# Minibinder mutations against a universal stress family protein

The target was a universal stress family protein from Pseudomonadota.

Target sequence: MFRHILVPVDGSDLSKATVTHAICFARDVSGHVTFLYVMKDYPVSLLHSEADEESIDPIAPNDFTDAMRTHADRILQAARAEAEAAGVAVDSIAVTQDEPHKAIIEIGLSRKADVIFMGSHSRRGLASLLLGSVTQKVLSNSKIPVLVYR

Starting binder sequence: GKLYILKYGDYLLAYFGPKSKDGSELNLLLITKKEGKSDEEVIKEIVDSLTRFLRRLGIENIEVKRYKISSDKPHVEVALEKLREIIKELQ

Folding the sequences together gives this model.
């Protein structure tokens, strides 16, 4: 049933734990994992900063994009390496989208994912089930099954 | 504790447990609509697909409980609110 697993990652400690658990899930279902990093677009506010030259110099659009790509590649390489070490079939993709839930759903559809595997924050135990805003938006808007680990 | 939530179509399934070392586990199944004559078959397929994964997490006994909810609000939001209530009552 769950053969094509989309796993959004952002490099946080939660994301690292989610990667480990998603790989375990993939082994148990003999699934292929696609790791997804959603990069932010160049901030519009930095495009309008020329009037206040006394502020710090804004990052140029190409330098920002290069830095975001480099960061995404490091995160995705680490996740792929863990999947490969566990013998799990894996690939990865980075895309630019300011609304991560849109990218997650869109890539899930284009890659024909059977499930989106996401982590959820909580330091307060089970009674305080607090889903992040991206997770809630994916749950509310995805027709692809969504598995949330906590 | 471990919490897994699966949204699958109009179903929200939740596993949370265990609270004891004897392997007793509380599993929740939230059913948010009345359509579908094959709800039992869909639920069985989902549970069967997850069984190996859940057993690898140390979950040996799966008890399925059904909660039927009706509301004029979006299914997922209502189901998540219900899940939060159930979790609070067990804490």
């Amino acid at each position: 049933m769950f053969r094509h697993i989309l796993v959004p990652v952002d490099g946080s400690d939660l994301s690292k734990a989610t990667v480990t658990h998603a790989i375990c899930f993939a082994r148990d279902v003999s699934g292929h994992v696609t790791f997804l990093y959603v990069m932010k677009d160049y901030p519009v506010s930095l495009l309008h900063s020329e009037a206040d030259e006394e502020s710090i110099d804004p990052i140029a659009p190409n330098d920002f994009t290069d830095a975001m790509r480099t960061h995404a590649d490091r995160i995705l390489q680490a996740a792929r390496a863990e999947a490969e070490a566990a013998g799990v079939a894996v690939d990865s993709i980075a895309v630019t989208q300011d609304e991560p839930h849109k990218a997650i759903i869109e890539i899930g559809l284009s890659r024909k994912a059977d499930v989106i595997f996401m982590g959820s924050h909580s330091r307060r135990g089970l009674a305080s089930l607090l889903l992040g805003s991206v997770t809630q938006k994916v749950l509310s808007n995805s027709k692809i099954p969504v598995l949330v680990y906590r | 504790g471990k919490l897994y939530i699966l949204k699958y179509g109009d179903y929200l399934l939740a596993y949370f447990g265990p609270k004891s070392k004897d392997g007793s586990e509380l599993n929740l199944l939230l059913i948010t609509k009345k359509e579908g004559k094959s709800d039992e078959e869909v639920i069985k397929e989902i549970v069967d697909s997850l069984t190996r994964f859940l057993r690898r997490l140390g979950i040996e006994n799966i008890e399925v409980k059904r909660y039927k909810i009706s509301s004029d609000k979006p299914h997922v939001e209502v189901a998540l609110e219900k899940l939060r209530e159930i979790i609070k009552e067990l804490q």

All structures and binding effects described here were predicted by computation, and none was measured in an experiment.

## Design 1: Y4N

Bearing Y4N, the binder was predicted to bind less strongly than its parent, the starting sequence. Tyr4, on the binder's first strand, had rested against target Leu147 and Tyr149, whereas Asn4 only grazed target Val148 and Arg150. A small polar side chain probably covered this hydrophobic surface poorly, and the mutation was dropped.

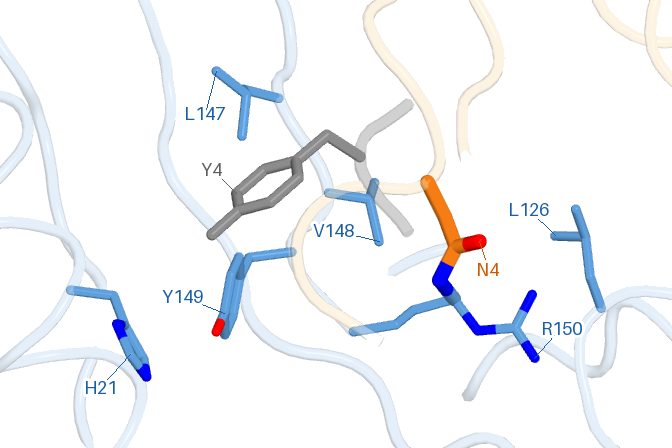
Y4N near target Leu147, Val148, Tyr149 and Arg150, with the old side chain gray, the new one orange and target residues blue. Only one of the repeated predictions is pictured each time, with dashes for its possible hydrogen bonds; the text follows the consensus of the predictions, so the two can differ.

## Design 2: L3H, L50R, I87L

The L3H/L50R/I87L variant showed a large loss in predicted affinity and was discarded. In the parent sequence, strand residue Leu3 had met target Leu126 and Arg150, Leu50 on the first helix had met target Phe2 and Phe25, and Ile87 on the second had met target Leu126 and Ala127. The variant could not be placed reliably on the target. Burying arginine's charge beside two phenylalanines was a plausible cause, but no mutation was tested alone.

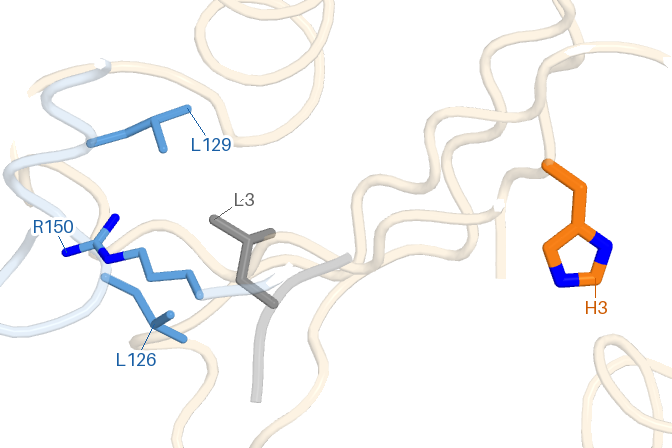
L3H, overlaid on the parent's pose, with target Leu126, Leu129 and Arg150.

## Design 3: E45D, R52Q, K88E

Set against the parent sequence, E45D/R52Q/K88E had inferior modelled binding and was not kept. On the binder's first helix, Asp45 still reached target Met1, but Gln52 lost the arginine's packing against target Asp28 and its hydrogen bond to that residue's backbone. Binder Lys88 had only brushed target Ala127, and Glu88 made no lasting contact. Shortening residue 52 may have mattered, although binder Tyr8, Phe16 and Ser49 also lost contacts.

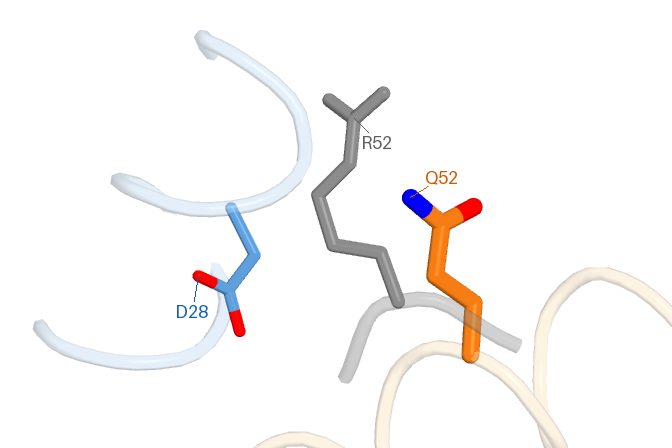
R52Q with target Asp28.

## Design 4: L3W, I5L, E45K

With L3W, I5L and E45K, the binder was expected to bind less strongly, so the parent sequence stayed. Binder Trp3 kept the leucine's contacts and added target Ser120, Gly125, Leu129 and Val148. However, binder residue 5 lost target Leu129, Lys45 only skimmed target Met1, and Leu50 came away from target Phe2 and Phe25. Both mutated strand positions kept their backbone hydrogen bonds, suggesting that packing losses outweighed whatever the larger ring added.

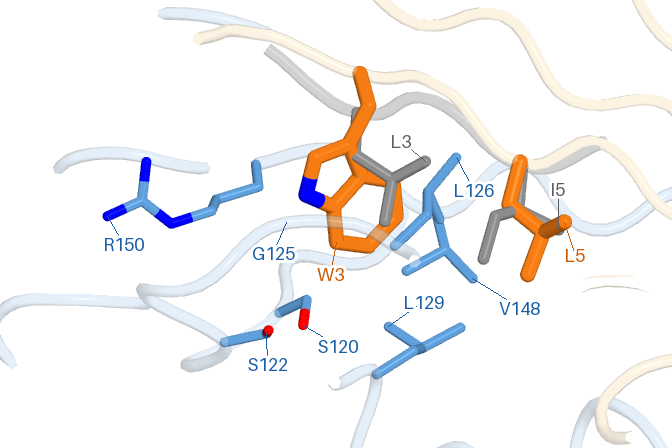
L3W and I5L with target residues including Leu126, Leu129, Val148 and Arg150.

## Design 5: G1K, Y4V, L57Q

Variant G1K/Y4V/L57Q gave a gain in computed affinity and became the parent sequence. Binder Val4 lost target Leu147 but stayed against target Tyr149, which binder Phe53 now also met. Binder Gln57 lightly touched the same tyrosine, where Leu57 had made no stable contact, while Lys1, like the glycine, only grazed target Leu126. Valine is hydrophobic and favors strands, so it may have suited position 4 better than asparagine, but the gain could not be assigned to one mutation.

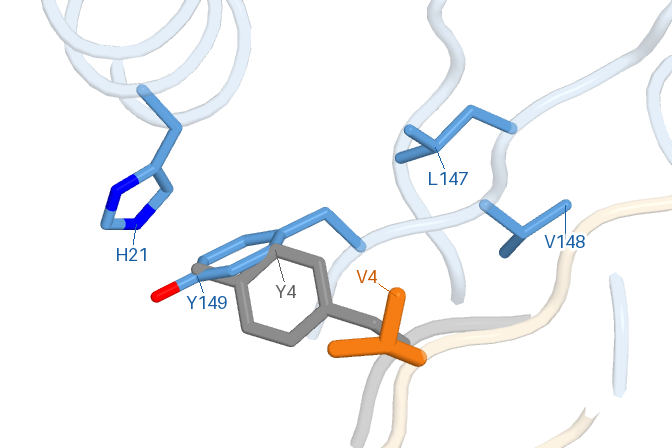
Y4V with target His21, Leu147, Val148 and Tyr149.

## Design 6: S49I

Compared with the new parent sequence, S49I was superior in predicted binding and was carried forward. Ser49, on the binder's first helix, had contacted only target Phe2, while Ile49 reached target Met1, Phe2, Phe25 and Val29. The branched hydrocarbon probably filled a nonpolar patch that serine had left largely uncovered. Binder Arg52 also regained its hydrogen bond to the backbone of target Asp28.

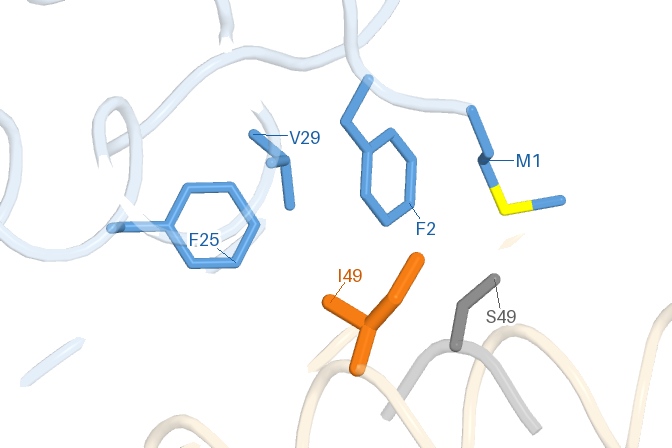
S49I with target Met1, Phe2, Phe25 and Val29.

## Design 7: V4D, F53E, R56A

Carrying V4D, F53E and R56A, the binder was predicted to bind far less strongly and was set aside. Binder Val4 had contacted target Tyr149, Phe53 had nestled among target Cys24, Phe25, Phe117 and Tyr149, and Arg56 had formed a salt bridge with target Asp28. No dependable pose emerged for the variant. Putting acids against a nonpolar surface while removing the salt bridge likely undermined the interface.

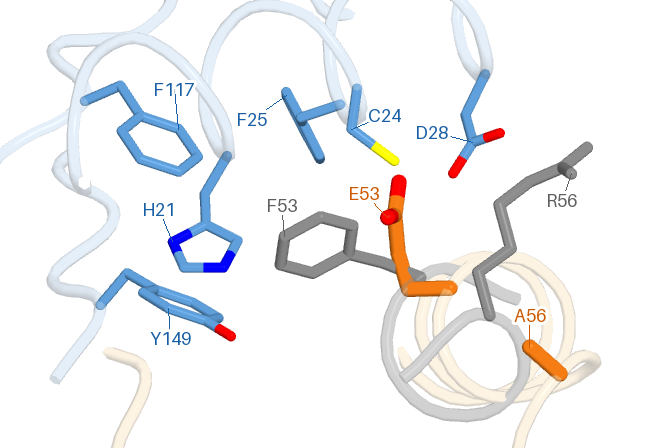
F53E and R56A, overlaid on the parent's pose, near target Cys24, Phe25, Asp28, Phe117 and Tyr149.

## Design 8: I5F

Variant I5F showed essentially no change in predicted affinity and was not adopted. Its side chain, on the binder's first strand, exchanged target Leu131 for Leu139 and Val148, and the backbone hydrogen bond to target Val148 persisted. One hydrophobic arrangement apparently served as well as the other.

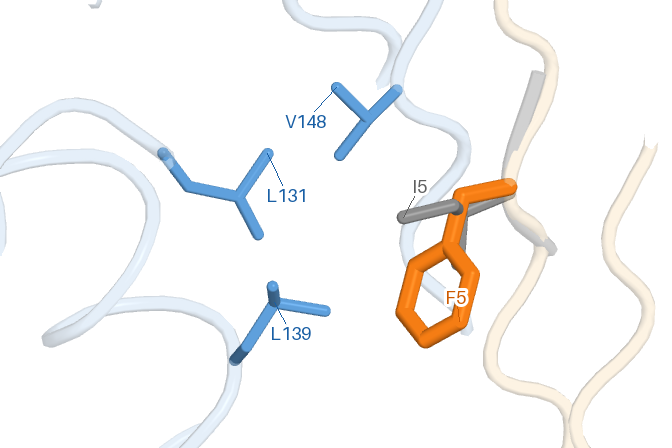
I5F with target Leu131, Leu139 and Val148.

## Design 9: I5F, K34R, V42K

Next to the parent sequence, I5F/K34R/V42K had poorer computed binding and was dropped. Binder Phe5 lay against target Leu131, Leu139 and Val148, and loop residue 34 still had no lasting contact. On the binder's first helix, Lys42 newly reached target Met1, while the strand's Tyr8 lost target Met1 and Phe2. Since I5F alone had been neutral, the added mutations seemed responsible, perhaps because Lys42 displaced Tyr8.

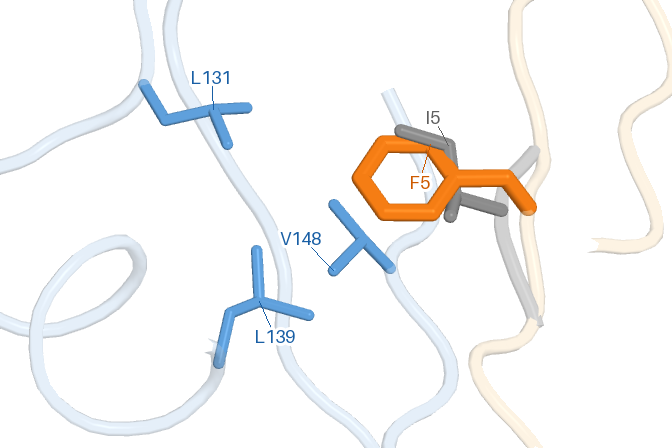
I5F in the triple mutant, with target Leu131, Leu139 and Val148.

## Design 10: F16W, F53V, E77K

With F16W, F53V and E77K, the binder was expected to bind much more weakly, and the parent sequence was retained. The variant's pose was too uncertain to interpret. Of the replaced binder residues, only Phe53 had consistently contacted the target. Valine may have been too small for its aromatic surroundings, though the other mutations could have disturbed the binder's fold.

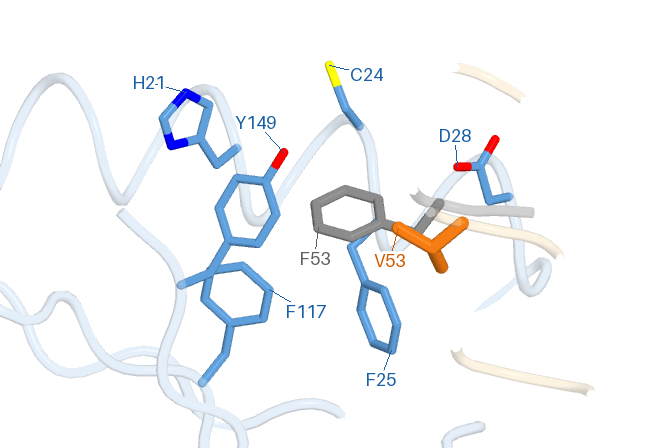
F53V, overlaid on the parent's pose, near target Cys24, Phe25, Phe117 and Tyr149.

## Design 11: K7G

Variant K7G brought a large loss in modelled affinity and was rejected. Lys7, on the binder's first strand, had lain against target Leu139 and hydrogen-bonded to the backbone of target Leu139 and Ser142. Gly7 kept only the backbone pairing with target Val146, and neighboring binder Tyr8 lost target Met1 and Phe2. The missing packing and glycine's flexibility probably loosened this end of the strand.

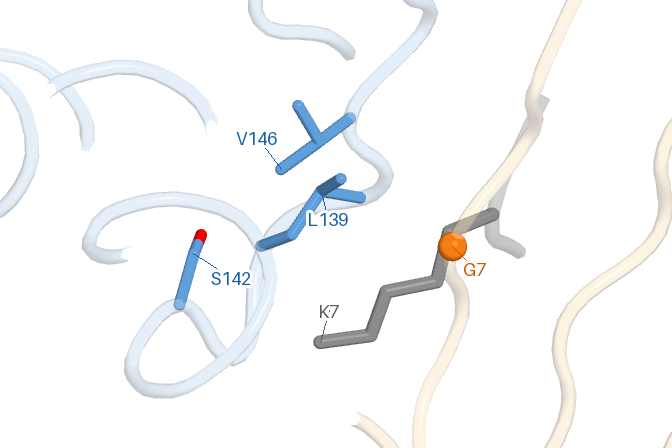
K7G with target Leu139, Ser142 and Val146.

## Design 12: K7Q

Set against the parent sequence, K7Q was about equal in predicted binding, and lysine stayed. Binder Gln7 lost the lysine's side-chain hydrogen bonds but kept its packing against target Leu139 and its pairing with target Val146. Together with K7G, this suggested that a substantial side chain mattered more than charge. New contacts from binder Phe53 and Gln57 to target His21 may also have compensated.

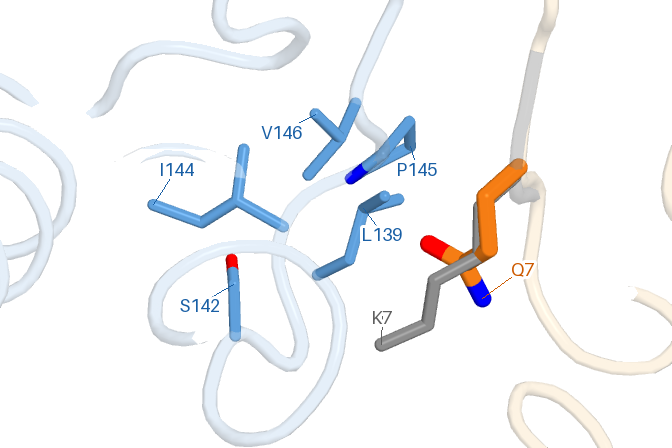
K7Q near target Leu139, Ser142 and Val146.

## Design 13: Y8I, R52M, I87V

Bearing Y8I, R52M and I87V, the binder was predicted to bind less strongly and was not kept. Binder Tyr8 had covered target Met1, Phe2 and Pro145, but Ile8 reached only the proline. Binder Met52 lost the hydrogen bond to target Asp28, and residue 87 remained marginal. Reduced coverage of the target's N-terminus and the missing bond could both have contributed.

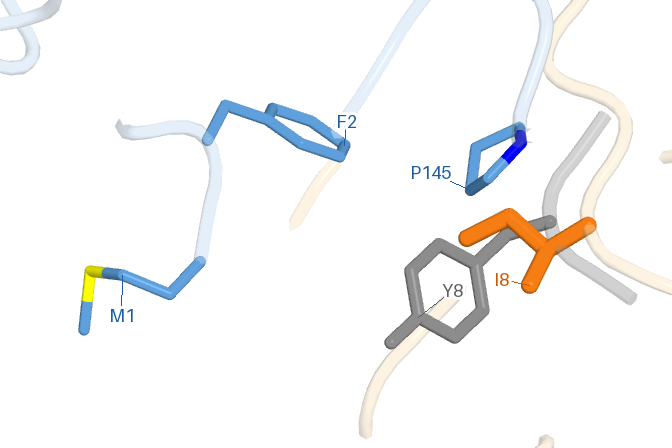
Y8I with target Met1, Phe2 and Pro145.

## Design 14: R84K

Variant R84K left computed affinity about the same and was not adopted. On the binder's second helix, lysine leaned on target Leu129 as arginine had, presumably because both offer a long aliphatic stem.

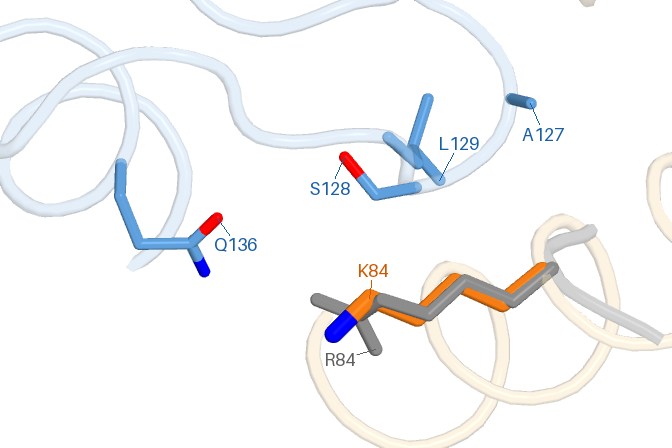
R84K with target Ala127, Ser128, Leu129 and Gln136.

## Design 15: R56V

Compared with the parent sequence, R56V was inferior in modelled binding and was dropped. Val56, on the binder's first helix, touched target Cys24 and Asp28 but could not replace the arginine's salt bridge to Asp28. Binder Ile46 also lost target Met1. The charge pair was probably worth more than the added nonpolar contact.

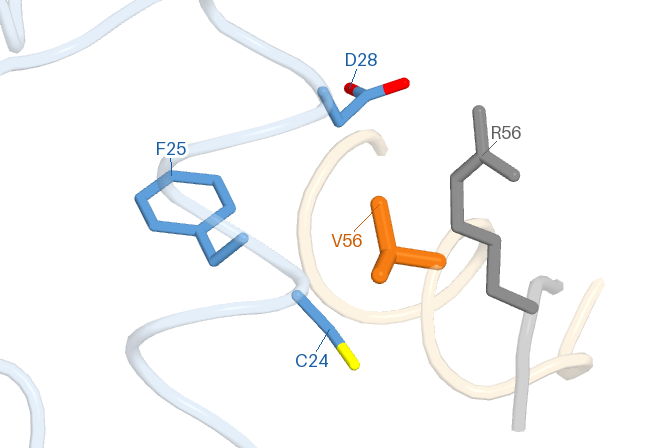
R56V with target Cys24, Phe25 and Asp28.

## Final sequence

Design 6 was the best overall. It carried G1K, Y4V, S49I and L57Q, had a confidently modelled interface, and was predicted to bind far better than the starting sequence.

Final binder sequence: KKLVILKYGDYLLAYFGPKSKDGSELNLLLITKKEGKSDEEVIKEIVDILTRFLRRQGIENIEVKRYKISSDKPHVEVALEKLREIIKELQ

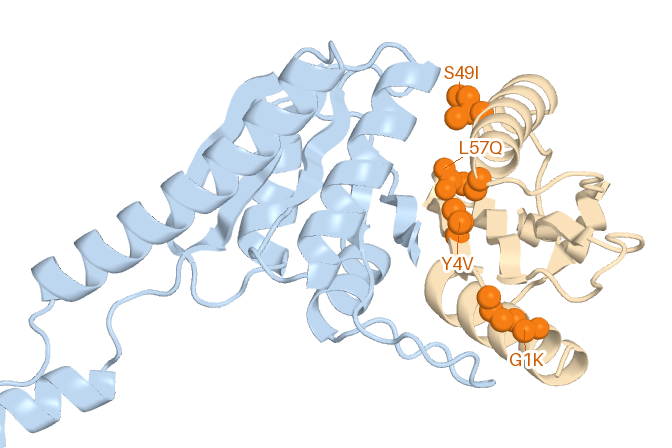
The final complex, with the target pale blue, the binder pale orange and side chains that differ from the start as orange spheres.

## What the predictions favored

The predictions favored a binder strand whose positions 3, 5 and 7 paired with the backbone of target Arg150, Val148 and Val146. Along it, they preferred a hydrophobic residue at 4 against target Tyr149, isoleucine or phenylalanine at 5, and a long side chain such as lysine or glutamine at 7 against target Leu139.

On the binder's first helix, they favored isoleucine at 49 for the patch around target Phe2 and Phe25, and arginine at 56 for target Asp28. Binder Tyr8, Leu50, Arg52 and Phe53 also looked worth keeping, although they were changed only alongside other residues.

The predictions argued against glycine at 7, asparagine at 4, losing the salt bridge at 56 and, less directly, placing charges against the target's hydrophobic surface at 4, 50 or 53.